# Minibinder design against bacterial pyridoxamine 5'-phosphate oxidase

The target was pyridoxamine 5'-phosphate oxidase from bacteria, an enzyme that makes the active form of vitamin B6; the chain used may be one domain of it. The structures and the outcomes here are all computed: each verdict is a prediction model's view of the interface, not a laboratory result.

Target sequence: MLAPEIKRIINEQRCFIATVSKQGLPNIVPKGTMRILNNGELVYAEIFGGTTLQNILDNPEAIMIAAVDKETKKLVRLRGKAEVIKKGELYEKITKQVEELKKGFPKPKVAVKIKVTEVIS

The site lay mostly on strands. Its middle was greasy, with Phe16, Ala18, Val20, Ile28, Met64, Ala66, Ala67, Val68 and Leu75. Positive charge flanked it at Lys70, Lys73, Arg77 and Arg79, and a loop added Glu61 and Ala62.

The binder was a 63-residue minibinder. In the starting design, Phe11, Phe12, Phe23 and Phe25 covered the greasy surface, while Asp6, Asp9 and Glu18 faced the positive charges.

Starting design: MILGSDTRDPFFRTVAYEVDGDFYFAAARKDAPRVKVDVPVDGRRTRRFELRFDGDDVSMREL

A model of the two together, with the target as the first chain:
Amino acid sequence: MLAPEIKRIINEQRCFIATVSKQGLPNIVPKGTMRILNNGELVYAEIFGGTTLQNILDNPEAIMIAAVDKETKKLVRLRGKAEVIKKGELYEKITKQVEELKKGFPKPKVAVKIKVTEVIS
Amino acid sequence: MILGSDTRDPFFRTVAYEVDGDFYFAAARKDAPRVKVDVPVDGRRTRRFELRFDGDDVSMREL
Repeated sequence: MLAPEIKRIINEQRCFIATVSKQGLPNIVPKGTMRILNNGELVYAEIFGGTTLQNILDNPEAIMIAAVDKETKKLVRLRGKAEVIKKGELYEKITKQVEELKKGFPKPKVAVKIKVTEVIS
Repeated sequence: MILGSDTRDPFFRTVAYEVDGDFYFAAARKDAPRVKVDVPVDGRRTRRFELRFDGDDVSMREL
């Protein structure tokens, strides 16, 4: 599904997530814990929630993930559909990964899984 | 410098751009003719830019 170079870029570079409110107001923020989960899905820790989480809850199908490879200047853009994960094995795995960062972050509000629906070149 | 844009997304417009070797992304409403972005330089000073949409084309100028 996802090309190896795209997966490498997502895992190595700071990723951004674009979301939109019910009223059509977009928001775009970095999510440093964004990682490839498998060959068609990404996951990140939504530690604080805020506007990003609210927009995801309201419009889970309006998702864009973007990153730039600093070495090659290649732009990666992925459309996706979000699923909020509040408990279970994936949530616990993500919580442990955030703890291992040793940055004093609180337990994440949720984990967000993103199913990739389109790769935009 | 503009690295790329997506004006065809059903929900929003996005623009990838570079300032001083760093990469940034902006998102705008589908109907917005422009969006202003702030780029921090050294923690106290901010450079400001306008991203202007003209159909599928996007341009950038410093304010």

Each replacement below was made in the best design so far, which changed only when a new design was predicted to be better.

## A16L

For binding to the target, A16L was predicted to be very harmful, so the starting design remained the best so far. Ala16, on the binder's second strand, had rested against the target's Leu75. With Leu16 the model could no longer place the interface with confidence. Leucine is also greasy, so size is the likelier problem: there may have been no room for a longer side chain.

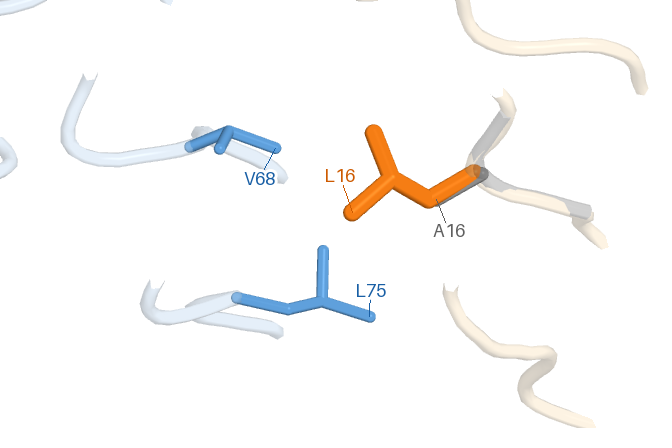
A16L, with the old side chain gray, the new one orange, and the target's Val68 and Leu75 in blue. The close-ups each come from a single predicted structure, whose polar contacts are dashed; a bond that most other predictions lack is treated as absent in the text.

## R8K and F12Y

What R8K and F12Y together did to binding was weaken it greatly, by prediction, and the starting design was kept. Binder Arg8 had only grazed the target's Arg79, whereas Phe12, in a loop, covered Ala18, Thr19, Val20, Pro26, Ala62 and Met64. Neither new side chain was placed reliably. Both swaps are chemically mild, so the contacts do not explain so large a drop, nor which replacement caused it.

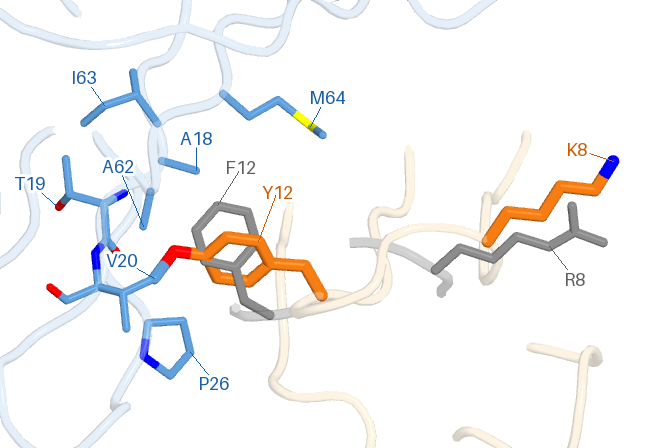
F12Y and R8K, shown with target residues Ala18, Thr19, Val20, Pro26, Ala62, Ile63 and Met64.

## E18R and F23L

Carrying E18R and F23L, the binder was expected to bind far worse than the best design so far, which stayed in place. Glu18 had formed a salt bridge with the target's Lys73, and Phe23 had lain over Val68, Lys70 and Lys73. The model lost its grip on both contacts. Arginine would set positive charge against Lys73, which probably hurt, though the smaller Leu23 may have contributed.

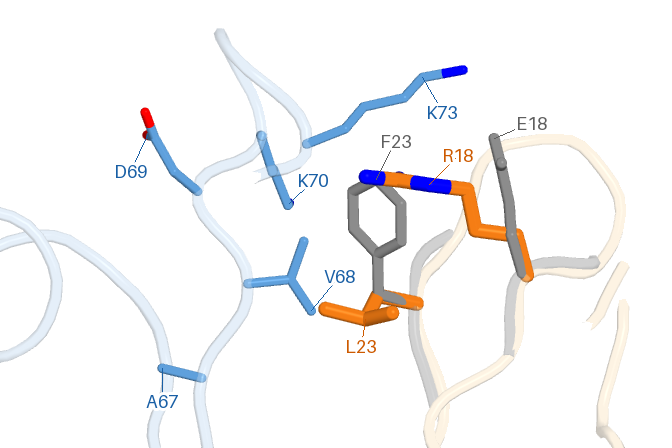
E18R and F23L, shown with target residues Ala67, Val68, Asp69, Lys70 and Lys73.

## G4E and F25P

G4E and F25P, when placed in the best design so far, shifted predicted binding strongly in the unfavorable direction, and the design was dropped. Gly4 had made only light contact with the target's Leu75 and Arg77. Phe25, on the third strand, had covered Phe16, Ile28, Ala66, Ala67, Val68 and Leu75. Neither replacement kept a dependable position. Proline fits poorly within a strand and lacks the aromatic ring, a plausible cause, but the pair was not separated.

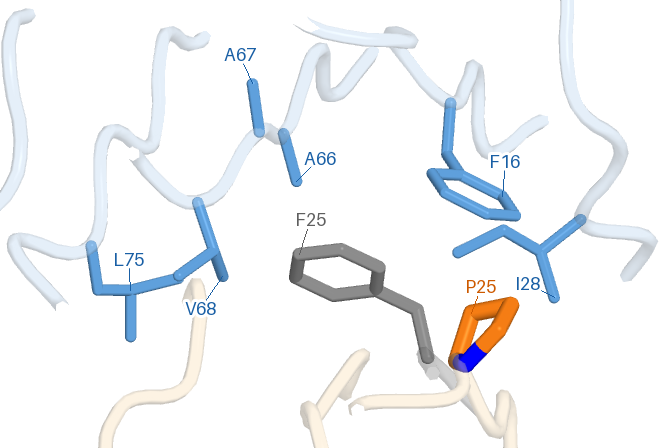
F25P, shown with target residues Phe16, Ile28, Ala66, Ala67, Val68 and Leu75.

## F11R and A28E

For binding to the target, F11R and A28E were predicted to be very harmful as a pair, so neither was carried forward. Phe11 had sat in a loop against the target's Glu61 and Ala62, and Ala28 had just reached Pro26. Afterward, neither position had a trustworthy placement. Arg11 could in principle have attracted Glu61, so the loss of a greasy aromatic may have mattered more than the gain in charge.

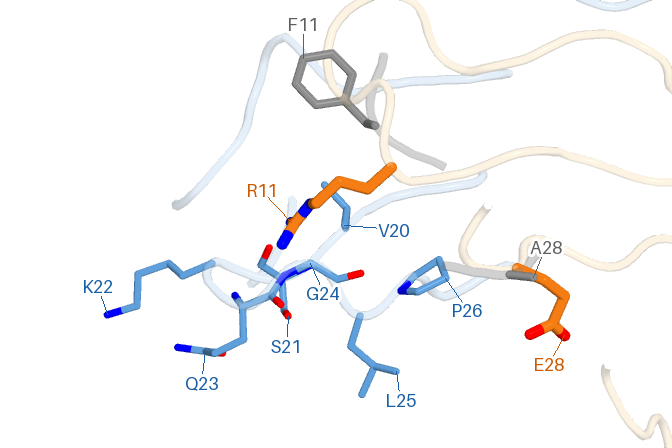
F11R and A28E, shown with target residues Val20, Ser21, Lys22, Gln23, Gly24, Leu25 and Pro26.

## F23T and A27V

What F23T and A27V did to binding, according to the model, was weaken it greatly, and the starting design still led. Phe23 had covered the target's Val68, Lys70 and Lys73; Ala27 had nestled against Pro26 and Ile28. Both contacts became uncertain. Threonine offers much less greasy surface than phenylalanine, which may account for part of the loss, with the bulkier Val27 an untested partner.

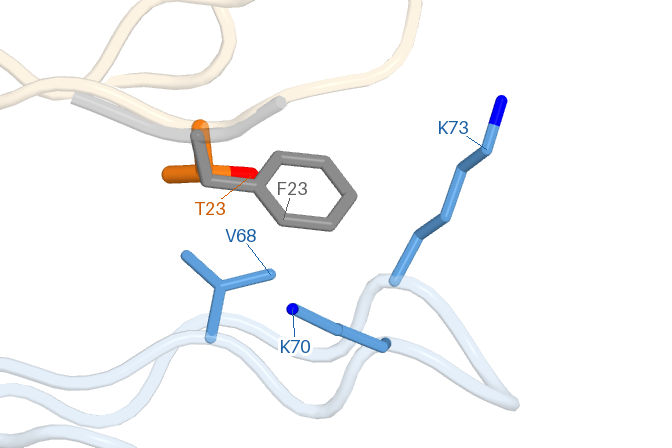
F23T, shown with target residues Val68, Lys70 and Lys73.

## S5T

Carrying S5T, the binder was predicted to bind far worse than the best design so far, and the replacement was discarded. Ser5, on the first strand, had used its backbone to hydrogen-bond with the target's Arg77. That bond does not depend on the side chain, yet the model no longer showed it reliably. Threonine is slightly bulkier, but the contacts do not explain such a large effect.

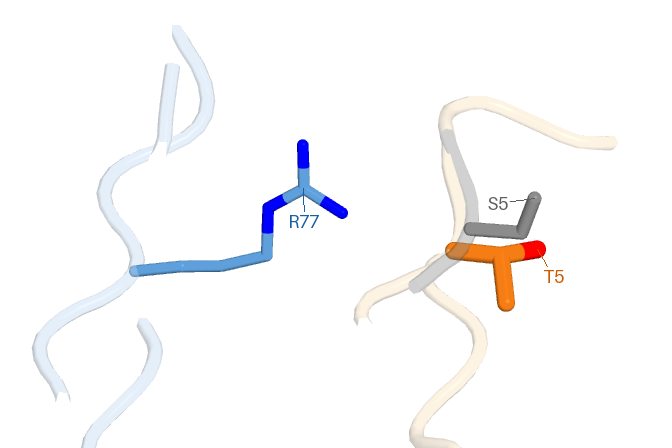
S5T, shown with the target's Arg77.

## F11I and R29F

F11I and R29F, when placed in the best design so far, gave a large unfavorable shift in predicted binding, and the starting design was retained. Phe11 had covered the target's Glu61 and Ala62, while the Arg29 side chain had hydrogen-bonded to the backbone of Gln23. Neither interaction survived with any certainty. Phenylalanine's side chain cannot form that hydrogen bond, a likely cost, although the loss of the ring at position 11 cannot be ruled out.

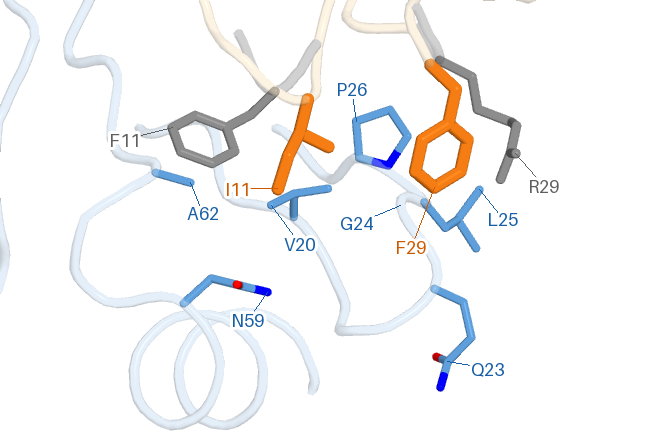
F11I and R29F, shown with target residues Val20, Gln23, Gly24, Leu25, Pro26, Asn59 and Ala62.

## F12I

For binding to the target, F12I was predicted to be very harmful, and it was not kept. Here position 12 changed alone. Phe12 had spread over the target's Ala18, Thr19, Val20, Pro26, Ala62 and Met64; Ile12 had no settled place among them. Isoleucine is greasy too, so the drop suggests that the broad aromatic ring mattered.

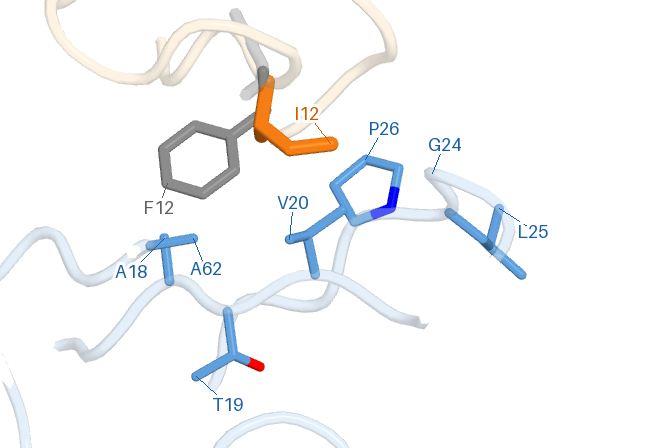
F12I, shown with target residues Ala18, Thr19, Val20, Gly24, Leu25, Pro26 and Ala62.

## A16I and E18Q

What A16I and E18Q did to binding was predicted to be a severe weakening, and the starting design remained in use. Ala16 had touched the target's Leu75, and Glu18 had paired with Lys73. The model was sure of neither new contact. Glutamine has no charge to offer Lys73, and isoleucine is much larger than alanine; either could have done the damage.

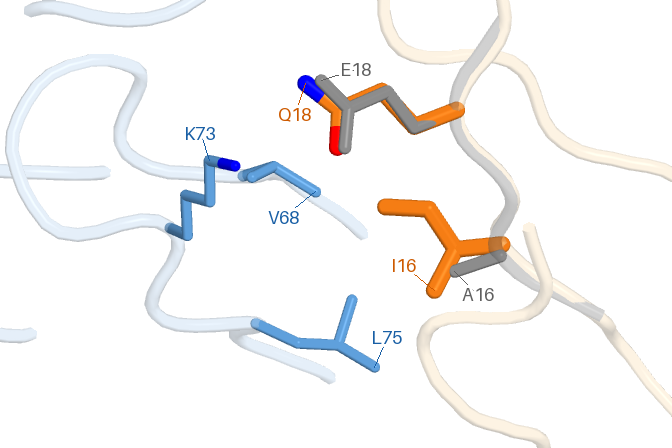
A16I and E18Q, shown with target residues Val68, Lys73 and Leu75.

## D9S

Carrying D9S, the binder was predicted to bind far better than the best design so far, and it took over that role. Asp9, in a loop, had formed a salt bridge with the target's Arg79; Ser9 only brushed against it. The contacts alone do not explain a gain from losing a salt bridge. Binder Asp6 still faced Arg79, so perhaps a second negative charge was not needed.

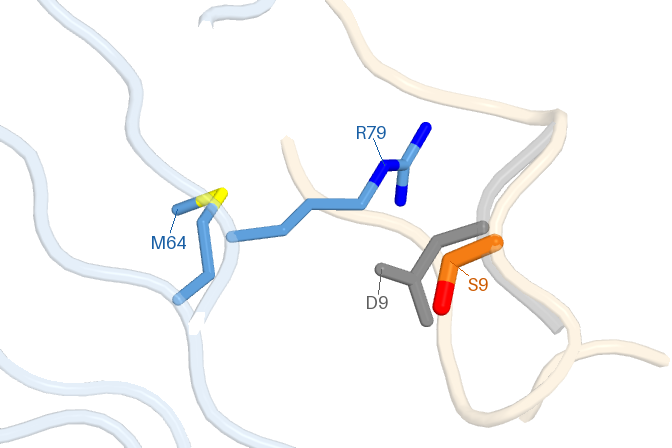
D9S, shown with target residues Met64 and Arg79.

## R8D and T14L

R8D and T14L, when placed in the best design so far, shifted predicted binding strongly in the unfavorable direction, so the D9S design stood. Asp8 grazed the target's Arg79 much as Arg8 had. Leu14 kept Thr14's contact with Met64 and added Arg77. Meanwhile, binder Phe12 lost Thr19, Val20 and Ala62. The larger Leu14 may have disturbed the fit, but the pair leaves this open.

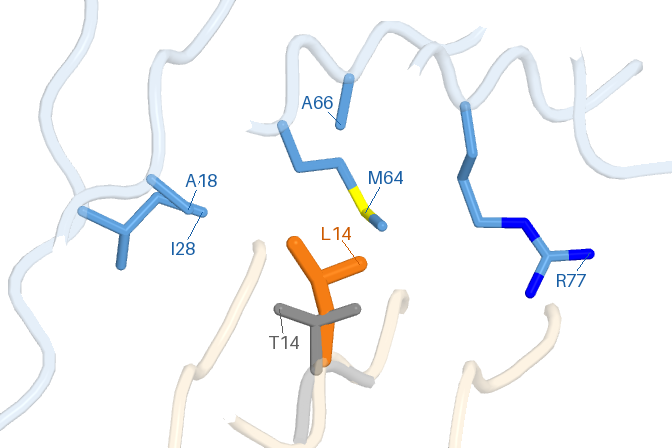
T14L, shown with target residues Ala18, Ile28, Met64, Ala66 and Arg77.

## D6W and T14M

For binding to the target, D6W and T14M were predicted to be very harmful together, and the D9S design was kept. Asp6 had bridged to the target's Arg79 and touched Ile120, while Thr14 had rested on Met64. Both positions lost their clear placement. Tryptophan removes the negative charge facing Arg79, a probable cost now that Asp9 was gone, though Met14 may have added to it.

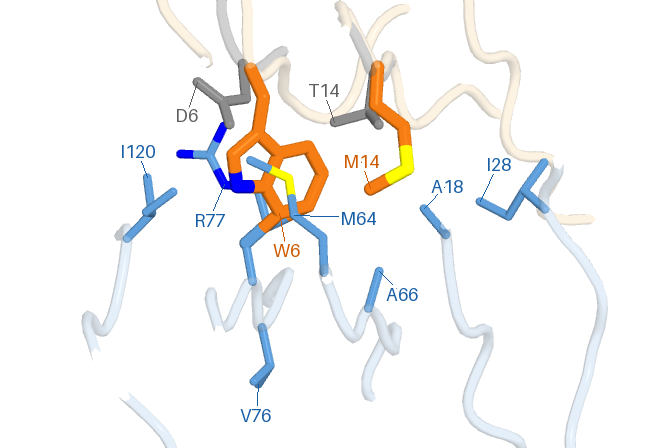
D6W and T14M, shown with target residues Ala18, Ile28, Met64, Ala66, Val76, Arg77 and Ile120.

## F12Y and K30R

What F12Y and K30R did to binding was strengthen it, by prediction, and this became the best design so far. Tyr12 kept the packing against the target's Ala18, Thr19, Val20, Pro26 and Ala62, and its side chain added hydrogen bonds to the backbone of Ala18, Ala62 and Met64. Position 30 had no steady target contact before or after. The added hydroxyl offers a reasonable explanation, but F12Y had failed earlier beside R8K and with Asp9 present, so its benefit may depend on context.

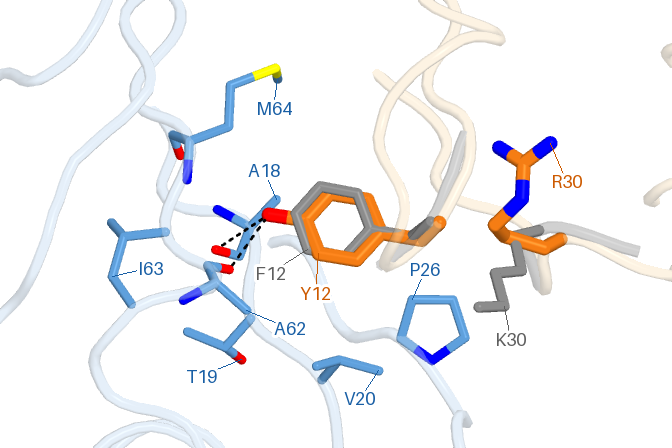
F12Y and K30R, shown with target residues Ala18, Thr19, Val20, Pro26, Ala62, Ile63 and Met64.

## A26I and A27Y

Carrying A26I and A27Y, the binder was expected to bind far worse than the best design so far, which was left unchanged. Ala26 had lightly met the target's Ile28, and Ala27 had sat against Pro26 and Ile28. Neither larger side chain found a convincing position. Crowding is a fair inference, without showing which residue was at fault.

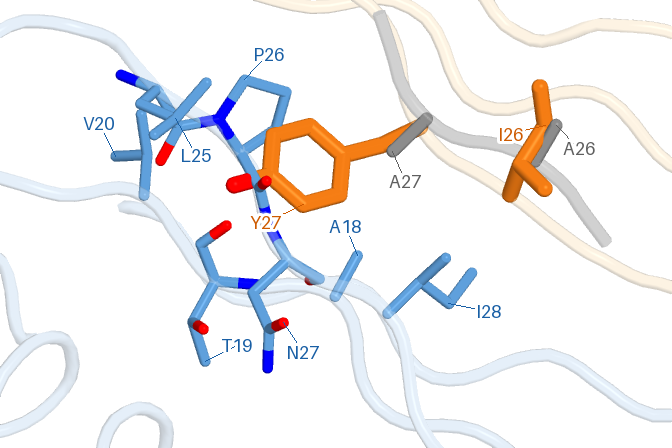
A26I and A27Y, shown with target residues Ala18, Thr19, Val20, Leu25, Pro26, Asn27 and Ile28.

## Y12Q

Y12Q, when placed in the best design so far, caused a large unfavorable shift in predicted binding, so Tyr12 stayed. Gln12 kept contact with the target's Val20 and Pro26 but lost Ala18, Thr19 and Ala62, along with all the hydrogen bonds Tyr12 had made. Glutamine is polar but has no aromatic ring, which fits the loss of packing.

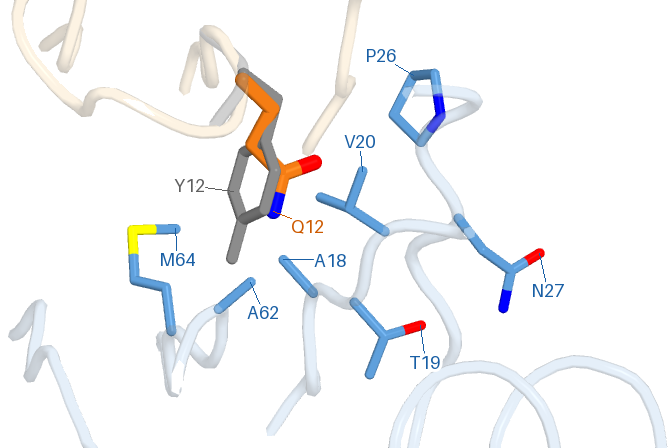
Y12Q, shown with target residues Ala18, Thr19, Val20, Pro26, Asn27, Ala62 and Met64.

## A28L

For binding to the target, A28L was predicted to be inconsequential, and the best design so far was not replaced. Leu28 met the target's Pro26 as lightly as Ala28 had, while binder Phe11 gained contact with Val20. Position 28 probably sits near enough to the edge to accept a larger greasy side chain without much effect.

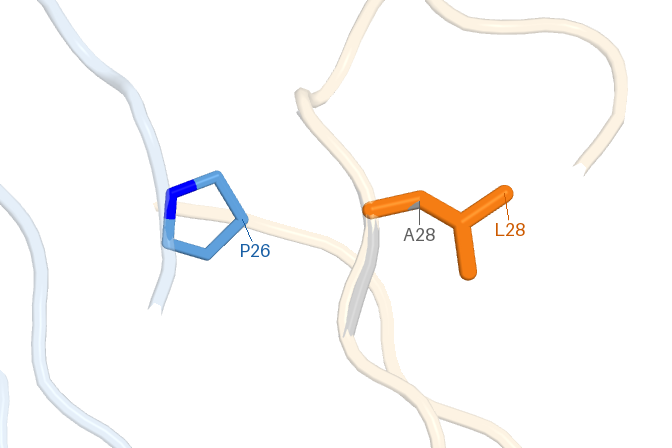
A28L, shown with the target's Pro26.

## The final design

The best design overall combined D9S, F12Y and K30R, and was predicted to bind far better than the starting design.

Final design: MILGSDTRSPFYRTVAYEVDGDFYFAAARRDAPRVKVDVPVDGRRTRRFELRFDGDDVSMREL

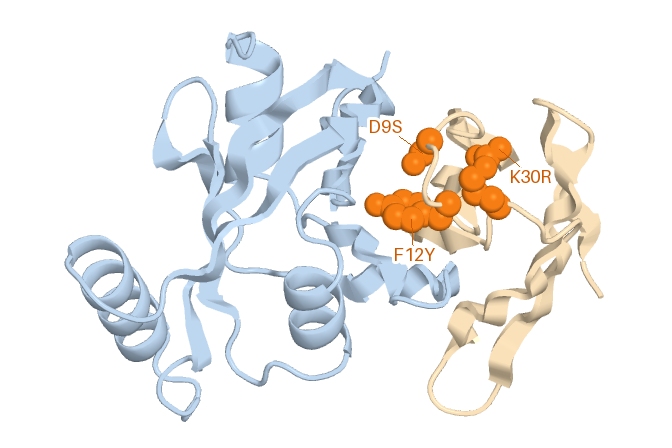
The whole final complex, with the target pale blue, the binder pale orange, and the side chains that differ from the start as orange spheres.

## What this target wants from a binder

The predictions favor a broad aromatic at position 12, over the target's Ala18, Val20, Pro26 and Ala62. Isoleucine and glutamine each failed there alone. Tyrosine adds hydrogen bonds to the target's backbone, but it did well in only one of two settings.

They also favor keeping Phe23 and Phe25 over the greasy strands and Phe11 beside Glu61 and Ala62, though every replacement of these three came with another. Position 16, against Leu75, should stay small: leucine failed alone. Alanine also looks safest at position 27, on paired evidence.

For charge, Asp6 opposite Arg79 and Glu18 opposite Lys73 are worth keeping, again on paired evidence, while a second acid at position 9 appears to be a burden. Ser5 and Arg29 supply hydrogen bonds at the edges; even the mild S5T was costly. The things to avoid are bulk where the strands meet closely, positive charge facing Lys73, and the loss of aromatic cover over the greasy center.